# Nanobody mutations against the inhibitor I9 domain of subtilisin-like protease 10

The target was the inhibitor I9 domain of *Arthroderma otae* subtilisin-like protease 10.

Target sequence: SYIVVLKNDISSDDFKSHVAWATGVHNANVAKRDVPLAGMQRTFEMDIFKGYSGAFDRATLDDLLKNEQVDYIEPDRM

Starting nanobody, numbered sequentially along the chain: QVQLVESGGGLVQAGGSLRLSCAVSGRIPSRSTLGWFRQAPGKEREFVATISTYDGSTLYADSVKGRFTISRDTAKNMVFLQMNSLKIEDTALYYCAVLLLYDPDLLRNADAYNYWGQGTQVTVSS

Here is the predicted structure of the unmutated complex.
Amino acid sequence: SYIVVLKNDISSDDFKSHVAWATGVHNANVAKRDVPLAGMQRTFEMDIFKGYSGAFDRATLDDLLKNEQVDYIEPDRM
Amino acid sequence: QVQLVESGGGLVQAGGSLRLSCAVSGRIPSRSTLGWFRQAPGKEREFVATISTYDGSTLYADSVKGRFTISRDTAKNMVFLQMNSLKIEDTALYYCAVLLLYDPDLLRNADAYNYWGQGTQVTVSS
């Protein structure tokens, strides 16, 4: 799993649009590759932190990393 | 769009030094990895060194430890490879590359890197 951290200044509306977009990217990529990954798992929307976690394949991660609203992605190693 | 342009390659005698530069343009995530790889004729790309854009952590191939130093100028968005005590076996095309995240399991894996420069030739003569 990975944690996707968005830029601090993203609005709530843009956050919601991003999450919908990211879900769509995952669904399109798993449909192409027949990969049994769940995708989006949790969203976090706080005043100073917006992000989400999920089980994403590398194609999805690369697409997310190219989006300018993403600050960084890190492995969810627990 | 991320672009990487290497410079500073050339011909140098064994035991000599050379400094490679890589200009990075475009936007990258705040926790990315910048790396140098090299490829000698007939061989696969070989990991040389990496530096984290978040905390400056570095990693070196065993073959270059103590001789090569990777560094960064964040204000100019530049990456450098200082190569000392050069050997004939260091002859290769040297590539700058970026991995858009930081993952210790991926740093040495050339296939994980998202964007690559065109390379700069280093030739070490005896």
């Amino acid at each position: 799993s990975y944690i996707v951290v968005l830029k601090n200044d993203i609005s709530s509306d843009d956050f919601k649009s991003h999450v919908a977009w990211a879900t769509g990217v995952h669904n399109a990529n798993v449909a192409k590759r027949d990969v049994p990954l769940a995708g989006m798992q949790r969203t976090f929307e706080m005043d100073i932190f917006k992000g989400y976690s999920g089980a994403f394949d590398r194609a999805t991660l690369d697409d997310l990393l190219k989006n300018e609203q993403v600050d960084y992605i890190e492995p969810d190693r627990m | 769009q991320v672009q990487l342009v290497e410079s500073g390659g050339g011909l140098v005698q064994a035991g000599g030094s050379l400094r490679l530069s890589c200009a990075v343009s475009g936007r990258i995530p705040s926790r990315s990895t910048l790396g140098w790889f090299r490829q000698a004729p007939g061989k696969e790309r070989e990991f040389v060194a990496t530096i984290s854009t978040y905390d400056g952590s570095t990693l070196y191939a065993d073959s270059v430890k103590g001789r090569f130093t990777i560094s960064r100028d964040t204000a100019k968005n530049m990456v450098f490879l200082q190569m000392n005590s050069l050997k004939i076996e260091d002859t290769a095309l040297y590539y700058c590359a970026v991995l858009l995240l930081y993952d210790p399991d991926l740093l040495r894996n050339a296939d994980a890197y998202n964007y690559w420069g065109q390379g700069t030739q280093v030739t070490v003569s005896s």

All structures, and all judgments of whether a mutation strengthened, weakened or preserved binding, came from computation rather than measurement.

## P29E and L101F

The first design, with P29E in CDR1 and L101F in CDR3, was predicted to bind far worse. Binder P29 had grazed target L65, D71 and Y72, and binder L101 had packed against target L65. The variant could not be placed reliably, so charge repulsion from target D71 and crowding by the phenyl ring remained only possible causes.

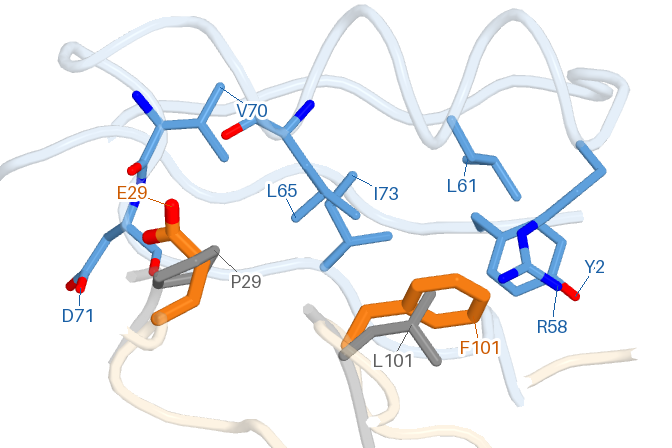
P29E and L101F near target L65, D71 and I73, with old side chains gray, new ones orange and target residues blue. Each close-up shows one of several predicted models, with close polar atoms joined by dashes; a bond that most other predictions lack is treated as absent in the text.

## L100N and Y102F

With L100N and Y102F in CDR3, the design came out ahead in the prediction and became the parent sequence. N100 packed on target L65, as leucine had. Whereas Y102 had only brushed target P75, F102 formed a backbone-to-backbone hydrogen bond with target strand residue I73. Binder P29 also settled against target L65, and binder L101 reached target Y2 and R58. The loops appeared better seated, though neither mutation could be credited alone.

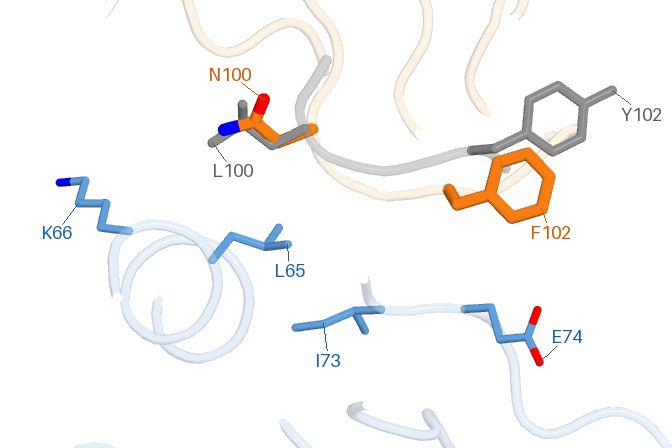
L100N and Y102F beside target L65, K66, I73 and E74.

## S30A, R31E and L101F

Combining S30A and R31E in CDR1 with L101F had a strongly negative predicted effect. In the parent sequence, S30 hydrogen-bonded to target D71, while R31 hydrogen-bonded to and packed on target Y72 and formed a salt bridge with E74. No dependable complex emerged. Removing the serine hydroxyl, putting an acid near target E74 and enlarging residue 101 could each have contributed.

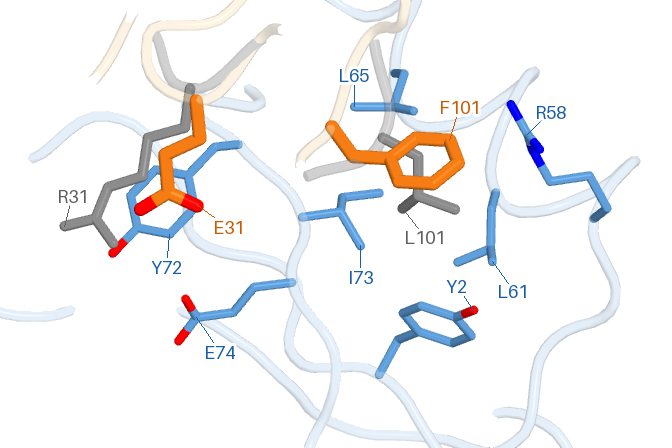
R31E and L101F laid onto the parent pose, near target Y2, L65, Y72 and E74.

## F102N

The F102N design was expected to be a stronger binder and became the parent sequence. Asparagine preserved the backbone hydrogen bond to target I73, and added both packing and a hydrogen bond with target E74. Its amide can donate a hydrogen bond to a carboxylate, which a phenyl ring cannot, and this probably explained the gain.

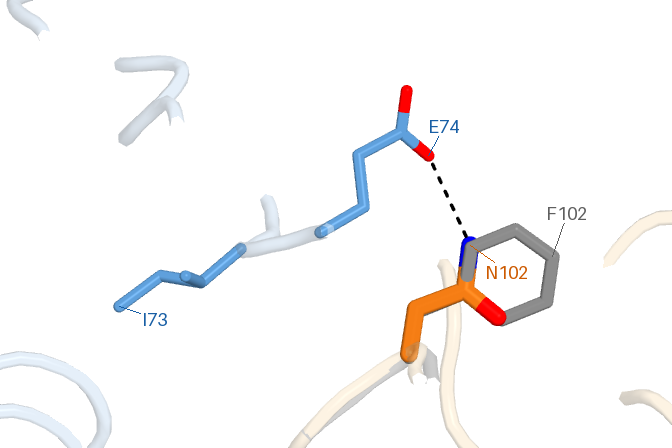
F102N beside target I73 and E74.

## S30K, R31K and N102F

The design carrying S30K, R31K and N102F fell behind in the prediction. K30 kept the backbone pairing with target D71, but replaced serine's other hydrogen bonds with a salt bridge to D71 and packing on D71 and Y72. K31 retained the salt bridge to target E74 without arginine's hydrogen bond to Y72. F102 gave up the hydrogen bond to target E74, undoing the previous gain, so the lysines' own effect was unclear.

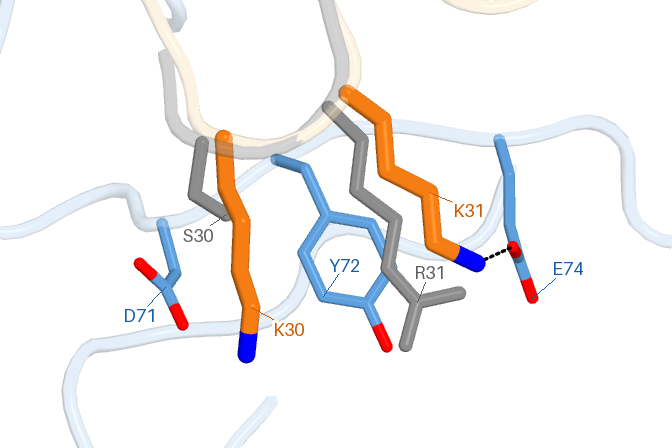
S30K and R31K with target D71, Y72 and E74.

## L101V

L101V alone was predicted to bind worse. Leucine had occupied a largely hydrophobic patch spanning target Y2 and I73 on the strands and R58, L61 and L65 on the helix. Valine touched only the strand residues, apparently being too short to reach the helix.

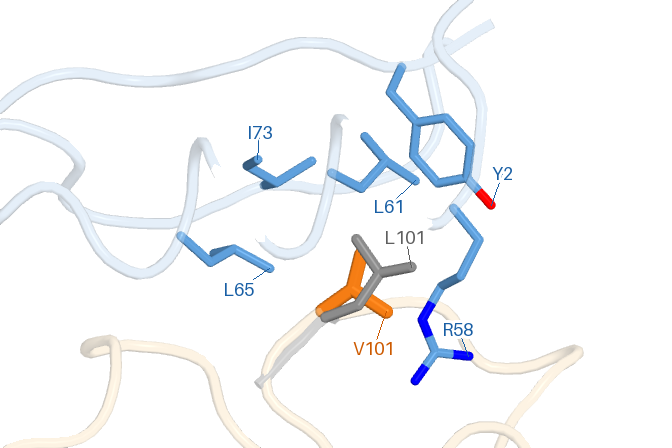
L101V among target Y2, R58, L61, L65 and I73.

## A112G

A112G, in CDR3, left predicted binding about the same, and the parent sequence was retained. Both residues hydrogen-bonded to target R58 through the backbone, so the alanine methyl group seemed dispensable.

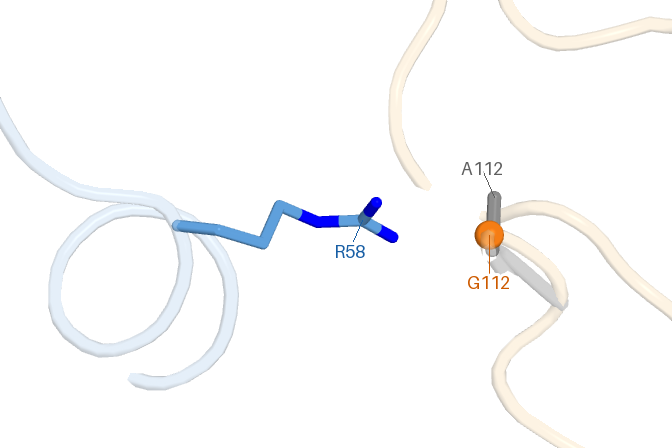
A112G next to target R58.

## R31P and L101V

Pairing R31P with L101V gave a design expected to be a much weaker binder. Its position on the target was uncertain. Proline lacks the charged group with which R31 had engaged target E74, and it constrains the backbone. That plausibly compounded the loss already seen with valine alone.

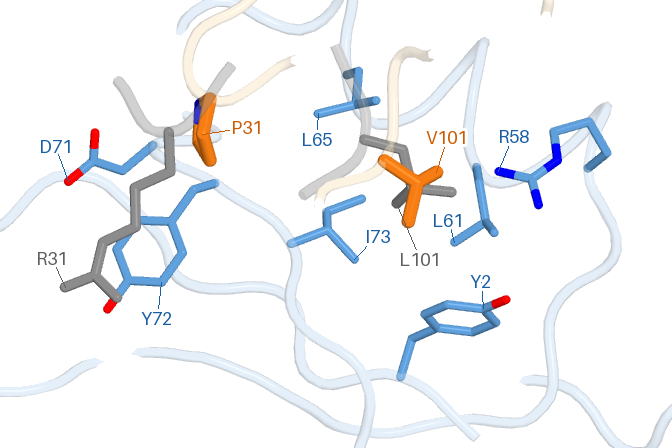
R31P and L101V near target Y2, L65, Y72 and I73.

## N102V and N114I

The predicted effect of N102V with N114I, both in CDR3, was strongly negative. V102 barely reached target I73 and P75, losing the hydrogen bonds to I73 and E74. I114 packed on target D62, where asparagine had hydrogen-bonded. Binder L101 also lost contact with target Y2, R58 and L61. Placing nonpolar side chains opposite these acids seemed to unseat the loop, although either mutation might have dominated.

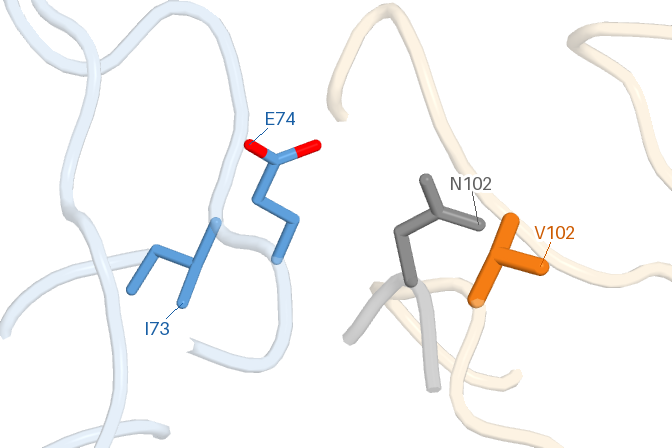
N102V beside target I73 and E74.

## S30K and D103Y

S30K together with D103Y in CDR3 came out far behind in the prediction. Binder D103 had hydrogen-bonded to target Y2 and packed on P75, and the variant yielded no trustworthy pose. An earlier design containing K30 had still docked, which cast suspicion on the bulky tyrosine without isolating it.

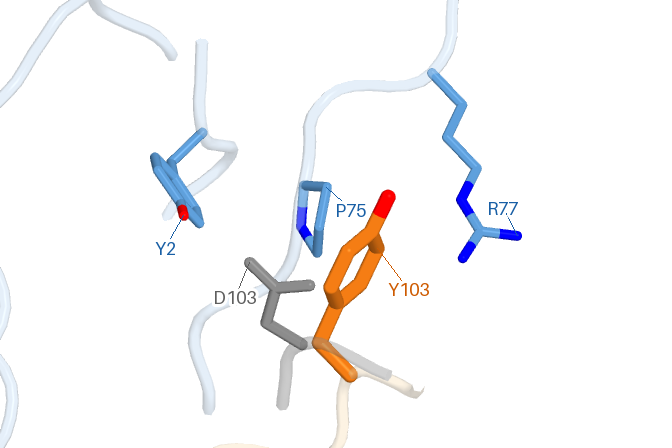
D103Y laid onto the parent pose, near target Y2, P75 and R77.

## G56D, N100L and A112G

A design combining G56D in CDR2 with N100L and A112G was predicted to bind better and became the parent sequence. Residue 56 made no lasting target contact before or after. Residue 100 still packed on target L65, and G112 kept the backbone hydrogen bond to target R58. These unchanged contacts did not explain the gain. Leucine may suit the nonpolar L65 better than asparagine, but that mutation was not tested alone.

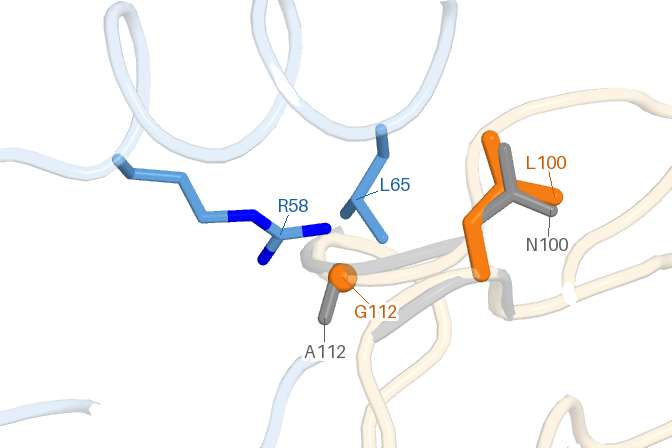
N100L and A112G with target L65 and R58.

## L101M

With L101M, the design was expected to be a far weaker binder. Methionine held on to target R58, L61 and L65 but lost Y2 and I73, and neighboring binder N102 lost its contacts with target I73 and E74. Leucine's branched shape, rather than hydrophobicity alone, appeared to hold the loop against the strand.

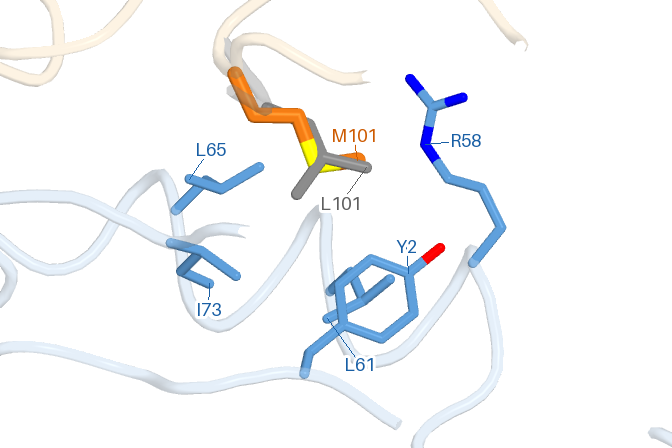
L101M among target Y2, R58, L61, L65 and I73.

## N102S and D103G

N102S plus D103G put the design far behind in the prediction. S102 only skimmed target I73, without asparagine's hydrogen bonds to I73 and E74. G103 kept neither of aspartate's partners, target Y2 and P75, and binder L101 also parted from Y2. Shortening both side chains probably left this segment poorly anchored.

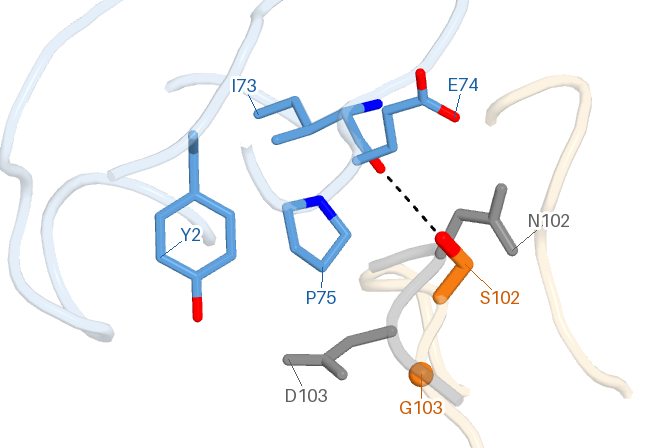
N102S and D103G near target Y2, I73, E74 and P75.

## N102Y

Restoring the starting tyrosine through N102Y had a large negative predicted effect. The backbone hydrogen bond to target I73 and the packing on E74 survived, but the hydrogen bond to E74 did not. As with phenylalanine, an aromatic ring seemed a poor substitute for the compact amide, even when it carried a hydroxyl.

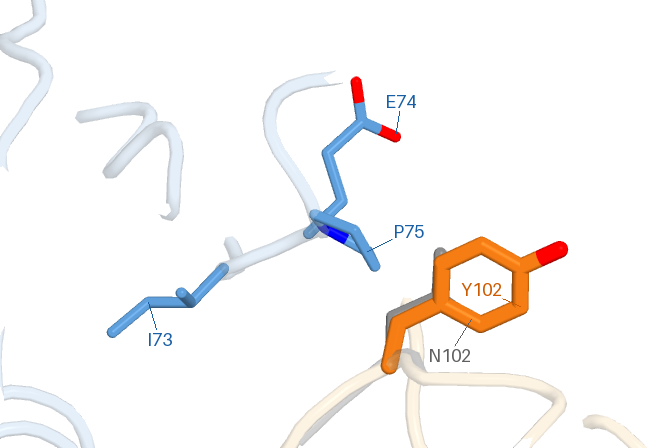
N102Y beside target I73, E74 and P75.

## L100I, L101F and D103R

The design with L100I, L101F and D103R was predicted to bind much worse. No credible complex was obtained. The mutations altered the residues that packed around target L65 and reversed the charge of the hydrogen-bond partner of target Y2. Every design containing F101 had lacked a reliable pose, but each also carried other mutations.

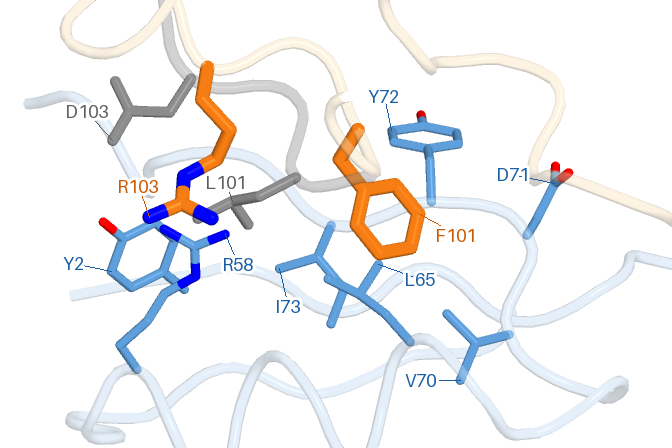
L101F and D103R laid onto the parent pose, near target Y2, R58, L65 and I73.

## R31I and P104W

R31I with P104W in CDR3 was expected to make a considerably weaker binder. I31 still packed on target Y72 but lost the hydrogen bond to it and the salt bridge to E74. Residue 104 had no stable target contact in either form. Binder P29 left target L65, S30 lost a hydrogen bond to the target D71 backbone, and L101 left target R58. Losing arginine was a plausible cause, though removing proline could also have reshaped CDR3.

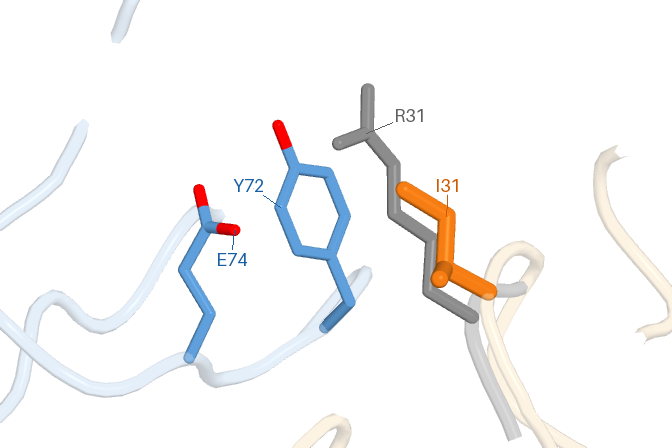
R31I beside target Y72 and E74.

## L101W

L101W came out far behind in the prediction. Tryptophan packed on target Y2, L61, L65 and I73 but not R58. Binder N102 lost its hold on target E74, and binder D103 lost its hydrogen bond to target Y2. The large indole probably displaced these neighbors.

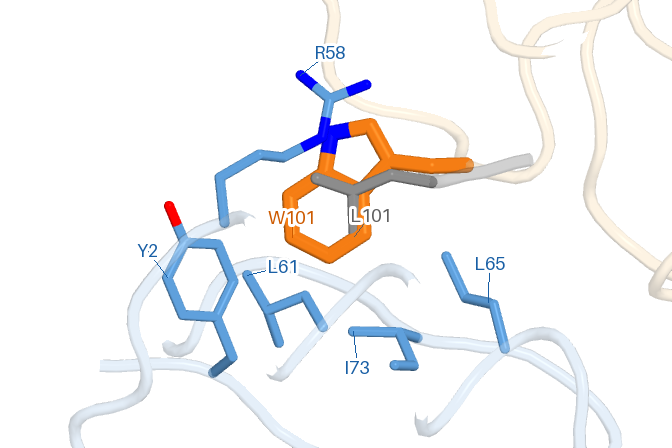
L101W among target Y2, R58, L61, L65 and I73.

## Final sequence and target preferences

The best design was the parent sequence produced by G56D, N100L and A112G. It differed from the start by G56D, Y102N and A112G, had a confidently modelled interface, and was predicted to bind far better.

Final nanobody: QVQLVESGGGLVQAGGSLRLSCAVSGRIPSRSTLGWFRQAPGKEREFVATISTYDDSTLYADSVKGRFTISRDTAKNMVFLQMNSLKIEDTALYYCAVLLLNDPDLLRNADGYNYWGQGTQVTVSS

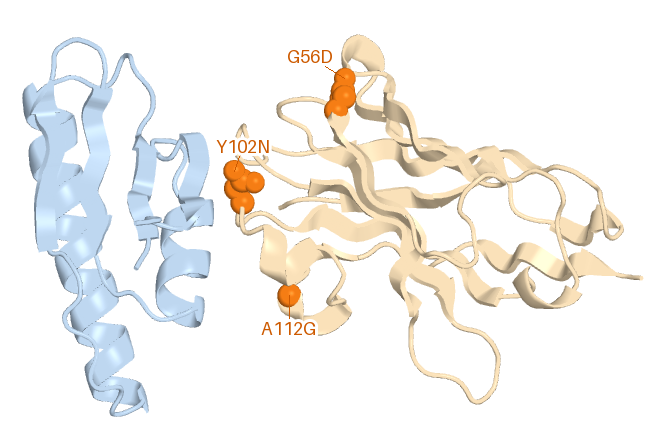
The final complex, with the target pale blue, the binder pale orange and side chains that differ from the start shown as orange spheres.

In CDR3, the predictions favored leucine at binder position 101, bridging target Y2 and I73 to R58, L61 and L65. Valine, methionine and tryptophan each fared worse. Position 102 did best with asparagine, which paired with the target I73 backbone and hydrogen-bonded to E74, whereas aromatic residues were disfavored. Binder L100 packed on target L65, and the backbone at 112 bound target R58 with either alanine or glycine.

In CDR1, the favored designs kept P29 against target L65, the small hydroxyl-bearing S30 at target D71, and R31 engaging target Y72 and E74. Binder R27, never varied, hydrogen-bonded to the target backbone at L65, N67 and V70, despite lying near the like charge of K7.

Designs replacing P29, S30 or R31 all fell behind, as did those replacing the binder's D103 (bonded to target Y2) or N114 (bonded to target D62), although these positions were changed only in combinations. Overall, the predictions favored a closely fitting leucine flanked by hydrogen-bonding side chains, and argued against added bulk at 101 or 102 and nonpolar residues facing the target's acids.